Researcher: The target is actin-related protein 2/3 complex subunit 1A-like.

Target sequence: MSLHQFLLEPITCHAWNRDRTQIALSPNNHEVHIYKKNGGQWVKAHELKEHNGHITGIDWAPESDRIVTCGADRNAYVWSQKDGIWKPTLVILRINRAATFVKWSPLENKFAVGSGAQLISVCYFKSEND

Starting minibinder: GRWYAEDVEDDGAVQLVNVFAKSEAEARRKMARLAERNGLEILGAPERLDEDDGEIDFEFPVRYKRQ

Computed backbone of the complex, before any changes:
Amino acid sequence: MSLHQFLLEPITCHAWNRDRTQIALSPNNHEVHIYKKNGGQWVKAHELKEHNGHITGIDWAPESDRIVTCGADRNAYVWSQKDGIWKPTLVILRINRAATFVKWSPLENKFAVGSGAQLISVCYFKSEND
Amino acid sequence: GRWYAEDVEDDGAVQLVNVFAKSEAEARRKMARLAERNGLEILGAPERLDEDDGEIDFEFPVRYKRQ
């Protein structure tokens, strides 16, 4: 997808990395696309294909460089890049409706996922030694 | 390590994961892959829930495998 097509597509949600050299966005489908700025042009570098429904929230953690996504499939995924590949980790949520937003805490050790009225799930990482 | 929602019980508890698919066979294939990638044990047959836009919500009972 060229930058021209990128600007013409409906975008349901998006998030920038720290220096705004990359943007994660969803073009009204089940996927998250990551674009990198290369020589003045935006080039699609990655497709994050794990959700089974619309992406309804994306947030990019500026320090850890992790991405969290949520969707109508009632799931959230934390994405980490390893060896040039974004790898998803499922986060099981106890929600009975589509997720509607996701946001990292400032320390990036937690994130919040919202669904329906008054339902917010706070998610955290638990190491094997806890 | 794993990411957990605070309102979800620890590793020994039954968790519910939803998979949208056009058939139970497709749902089982999707869930099997999801379980393998995420260290989950599938505990039983899915419950067939609401249908949305030609896809059926299948709800699987799962448990985290011991880390």

Every structure and every gain, loss or neutral effect described here is computed rather than measured.

True or false: relative to the starting design, D7->Y + N38->F is predicted to favor binding.

Modeller: False; predicted binding worsens, so the start stays. The binder's helix residue N38 originally rests against target L90 and hydrogen-bonds to its backbone, while loop residue D7 only grazes the target. Phenylalanine's side chain cannot make that bond, but the variant's placement is too uncertain to blame either change.

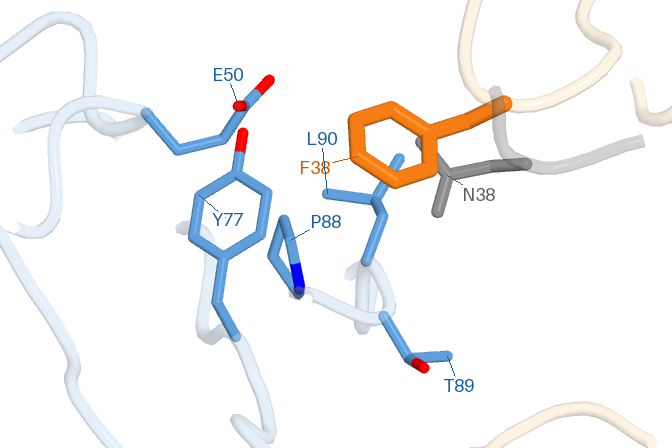
N38->F near target Y77 and L90, with the old side chain gray, the new one orange and target residues blue. Throughout, dashed lines are the polar contacts of just the one model drawn; some don't hold up in repeat predictions, and the text doesn't count them.

Researcher: Is E6->I + N18->D predicted to improve on the starting design?

Modeller: No, roughly equal, and neither is kept. Isoleucine preserves the loop's backbone bond to target V122, which needs no particular side chain. On the binder's second strand, D18 turns a faint contact into a salt bridge with target R74 and a backbone hydrogen bond to N75, without evident net benefit.

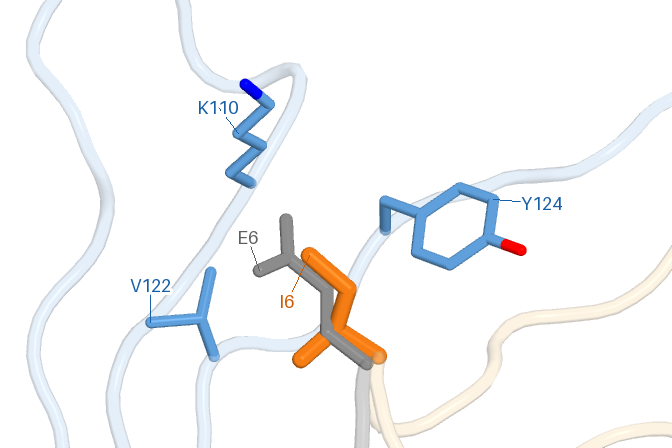
E6->I beside target K110, V122 and Y124.

Researcher: Does Y4->V + F20->W tend to improve or spoil predicted binding?

Modeller: It tends to improve it, and both carry forward. Valine keeps the first strand's contacts with target Y124 and K126. Binder F20 lay against target D73; tryptophan also reaches N52, G53 and A72, pairs backbones with N52 and hydrogen-bonds to the backbone of A72. Its larger ring and NH donor plausibly suit these loops, though neither change is tested alone.

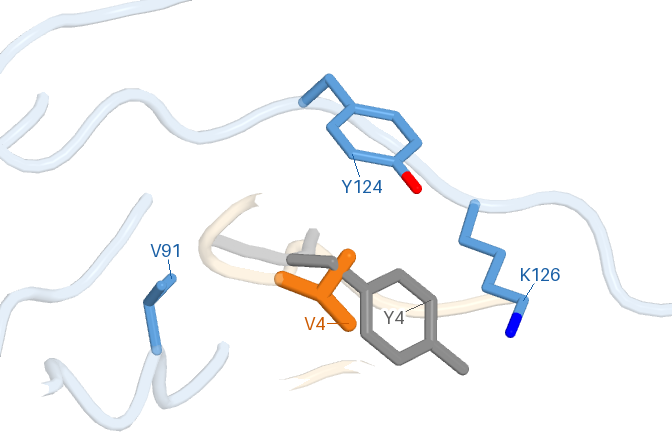
Y4->V beside target V91, Y124 and K126.

Researcher: True or false: against the best design so far, Q15->W + L16->Q would favor binding.

Modeller: False; it is expected to disfavor binding and is dropped. On the second strand, tryptophan keeps glutamine's contact with target I92 and adds R94, while binder position 16 stays marginal. Losing leucine might weaken the binder's own core, but the interface contacts don't explain the decline.

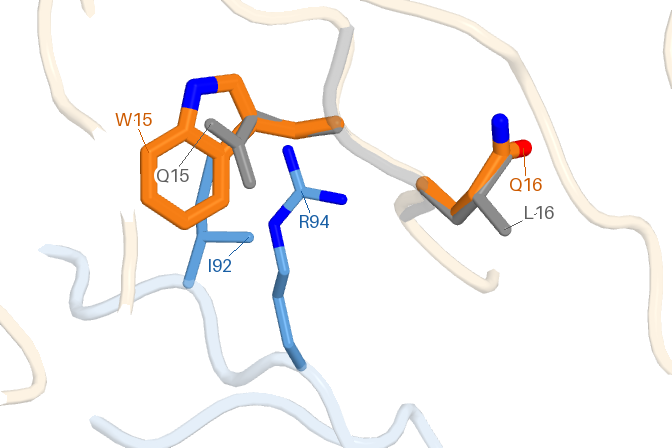
Q15->W + L16->Q near target I92 and R94.

Researcher: Is V19->A predicted to be an improvement?

Modeller: Yes, an improvement, and it is kept. This second-strand position touches target N52 with either side chain. The smaller alanine may let the strand settle more comfortably against that loop, though the unchanged contact leaves this an inference.

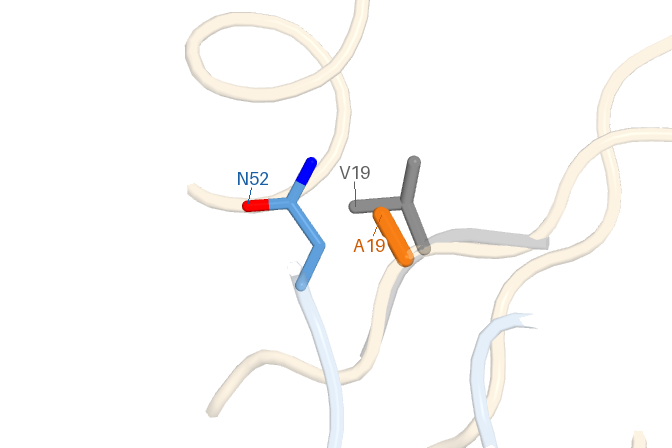
V19->A beside target N52.

Researcher: Does Q15->R + E55->L improve or spoil modelled binding?

Modeller: It spoils it badly, so both are discarded. Binder position 15 still meets target I92 but loses its hydrogen bond to R94, and arginine brings a like charge near that residue. On the fifth strand, leucine gives up binder E55's hydrogen bond to target H30. Either loss could contribute.

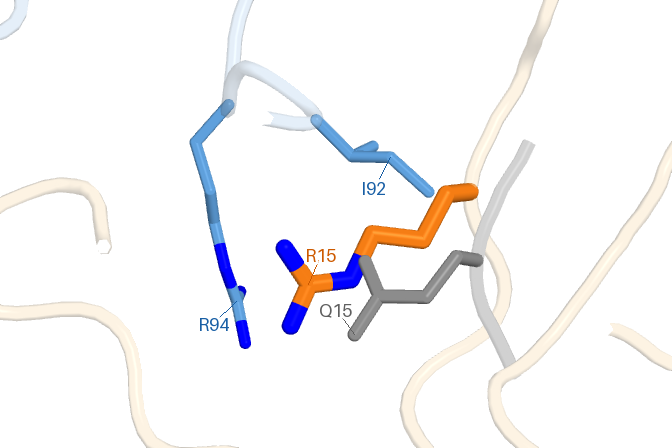
Q15->R beside target I92 and R94.

Researcher: True or false: K30->Q would favor binding.

Modeller: False; predicted binding weakens, and lysine stays. Both side chains reach from the binder's helix to target N52, so the contacts offer no explanation. Lysine's length or positive charge may matter.

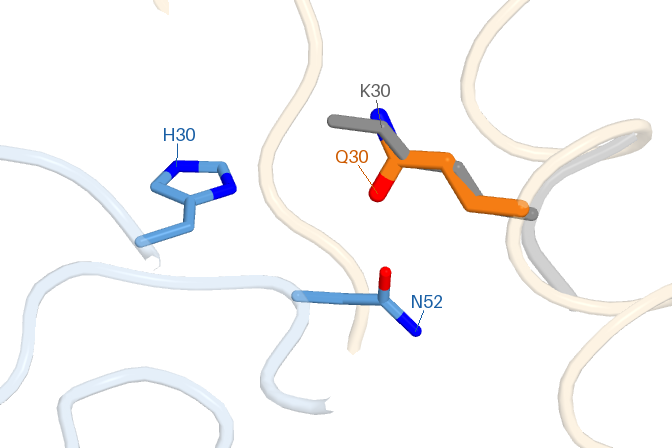
K30->Q near target H30 and N52.

Researcher: Is V14->Q + V17->Q predicted to improve on the best design so far?

Modeller: No, about equal, so the valines remain. Binder loop position 14 has no lasting target contact either way. Strand position 17 trades a hydrophobic contact with target I92 for a hydrogen bond to N75, possibly an even exchange.

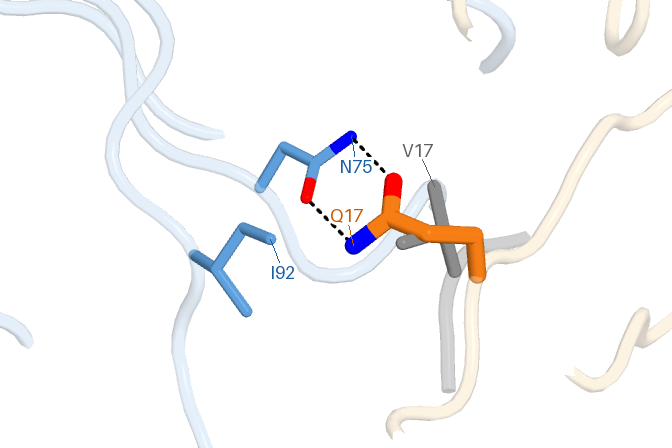
V17->Q near target N75 and I92.

Researcher: Would R2->E + R33->M tend to improve or spoil binding?

Modeller: It is predicted to spoil it severely and is not kept. Binder position 2 retains its backbone bond to target K126, but methionine abandons the helix's R33 salt bridge with target E50. That loss is a plausible cause, although the simultaneous charge reversal at position 2 could also matter.

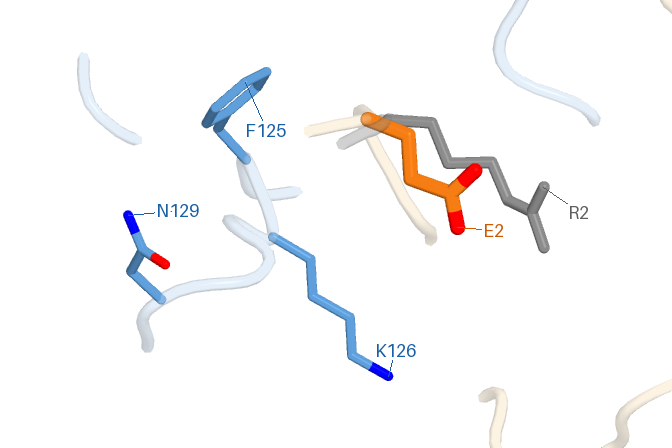
R2->E beside target F125, K126 and N129.

Researcher: True or false: D7->Q + W20->K would favor binding.

Modeller: False; computed binding falls sharply, and both are dropped. The binder's previously unengaged position 7 gains hydrogen bonds to target S121 and the backbone of L93. Lysine, however, only brushes target N52 and A72, where tryptophan made hydrogen bonds, and links from binder E55 and E59 to target H30 and R74 also disappear. This suggests the ring anchors the surrounding region.

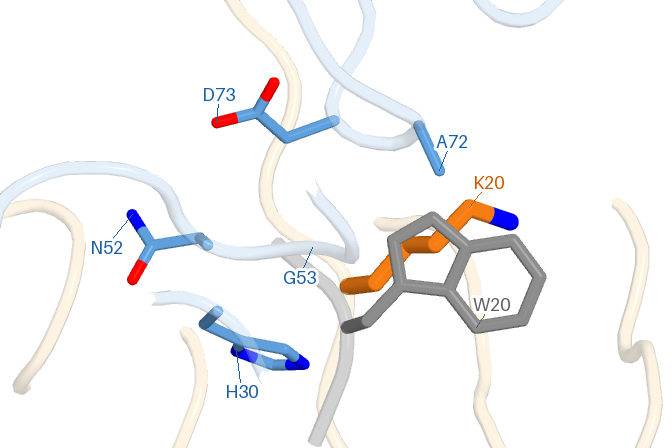
W20->K among target H30, N52, G53, A72 and D73.

Researcher: Is N18->T + L34->I a predicted improvement?

Modeller: No, a step backward, so neither stays. Like asparagine, threonine contacts target D73, and it adds hydrogen bonds with R74 and N75. Binder helix position 34 remains peripheral. Elsewhere some contacts form, but binder Q15 and E55 lose their hydrogen bonds to target R94 and H30. The beta-branched replacements may shift the overall fit.

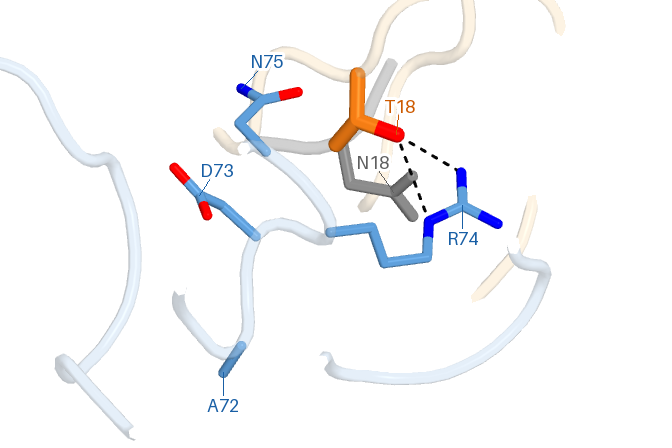
N18->T beside target A72, D73, R74 and N75.

Researcher: Does D7->G + V8->Y improve or spoil predicted binding?

Modeller: It improves it greatly, and both carry forward. Neither loop position held a steady contact just before. Now binder Y8 lies against target R94, and neighboring E9 gains contact with target Y124. Aromatic rings suit arginine's flat, charged end, and glycine, still without a contact, may help the loop bend. Their contributions cannot be separated here.

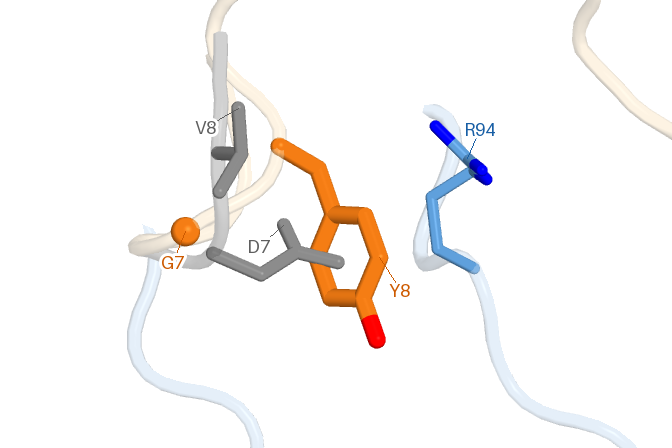
D7->G + V8->Y near target R94.

Researcher: True or false: D52->A would favor binding.

Modeller: False; predicted binding is essentially unaffected, and aspartate stays. This position on the binder's fourth strand engages the target with neither side chain, which probably explains the indifference.

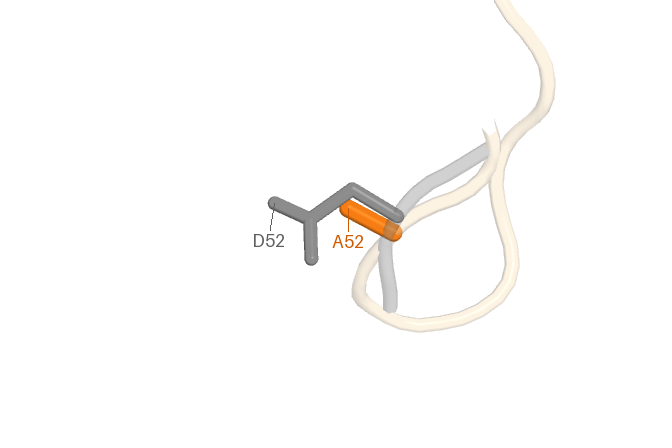
D52->A, with no target residue close enough to draw.

Researcher: Is W3->L predicted to improve on the best design so far?

Modeller: No, a step backward; tryptophan stays. From the binder's first strand, it covers a largely hydrophobic target patch including V78, V91, W104, F111 and F125. Leucine keeps much of this and adds target L90, but misses W104, N109 and C123, suggesting it is too small. Binder E6 also loses its salt bridge to target K110.

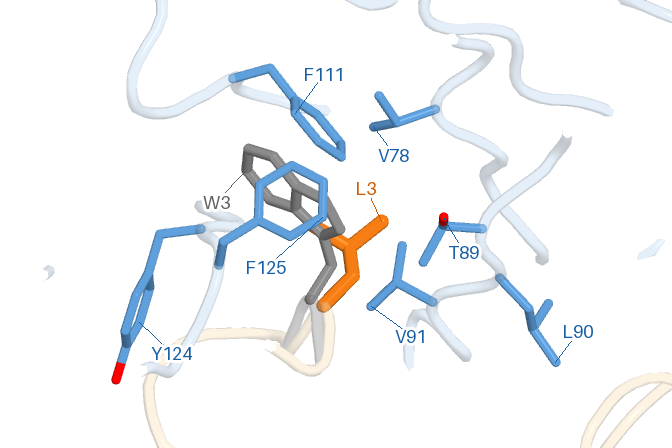
W3->L among target V78, V91, F111, Y124 and F125.

Researcher: Does M31->I + F58->Y tend to improve or spoil modelled binding?

Modeller: It tends to improve it, and both are kept. Neither original residue steadily touches the target. Afterward, the binder's helix residue I31 just grazes target N52, and fifth-strand Y58 remains uninvolved. Binder Q15 now leans against target R94. Altered packing within the binder might be responsible, since the direct contacts explain little.

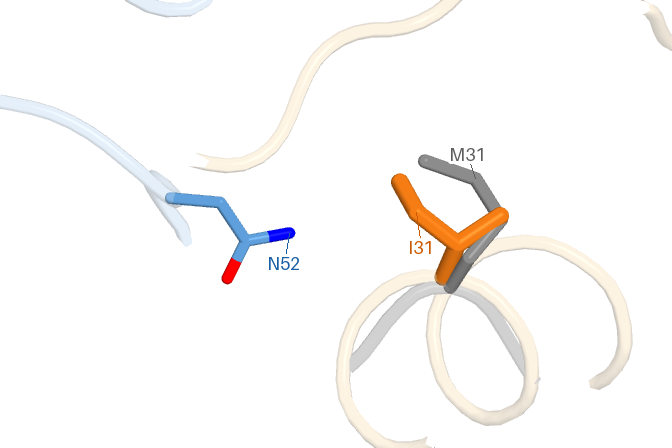
M31->I near target N52.

Researcher: True or false: Y8->N + R48->A would favor binding.

Modeller: False; expected binding is about the same, and neither is adopted. Asparagine keeps the loop's contact with target R94 and adds a hydrogen bond to the backbone of target I92, so an aromatic ring seems unnecessary here. Binder strand position 48 stays off the interface. Losses elsewhere, including binder E6's salt bridge to target K110, may offset the gains.

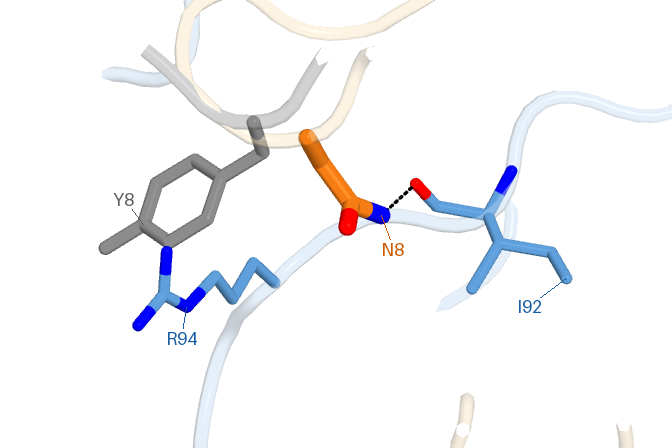
Y8->N beside target I92 and R94.

Researcher: Which design comes out best overall?

Modeller: The one carrying Y4->V + D7->G + V8->Y + V19->A + F20->W + M31->I + F58->Y. It is predicted to bind far better than the start, with a confidently modelled interface.

Final sequence: GRWVAEGYEDDGAVQLVNAWAKSEAEARRKIARLAERNGLEILGAPERLDEDDGEIDYEFPVRYKRQ

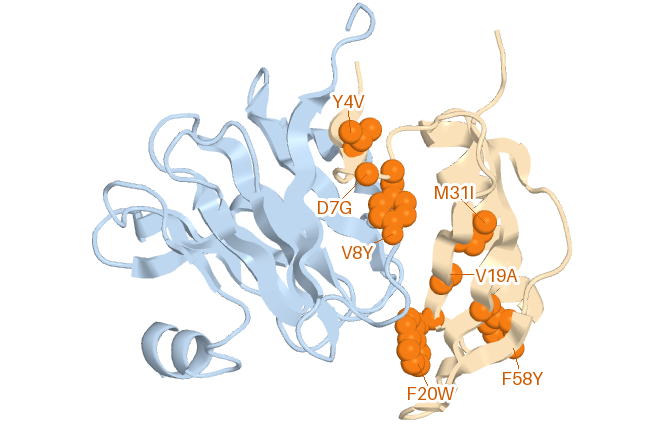
The final complex, with the target pale blue, the binder pale orange and side chains that differ from the start as orange spheres.

Researcher: What does this target want from a binder?

Modeller: The predictions favor two large aromatic anchors: binder W3 on the hydrophobic patch around target V91 and F111, and W20 against target G53 and A72. Binder positions 2, 4 and 6 pair backbones with target K126, Y124 and V122. The favored design also has a small alanine at 19, lysine at 30, and glycine at 7 beside a tyrosine or asparagine that reaches target R94. Binder Q15, V17, L40 and Y64 surround target I92, while the I31 and Y58 pair may help indirectly.

Around these, the predictions favor complementary polar groups: binder R33 and R37 facing target E50, binder D57 and E59 facing target R74, and binder E55 bonding to target H30. They disfavor shrinking W3 to leucine, and the steepest declines come with paired changes that remove W20, R33 or E55. Adding a hydrogen bond or salt bridge does not by itself ensure better predicted binding.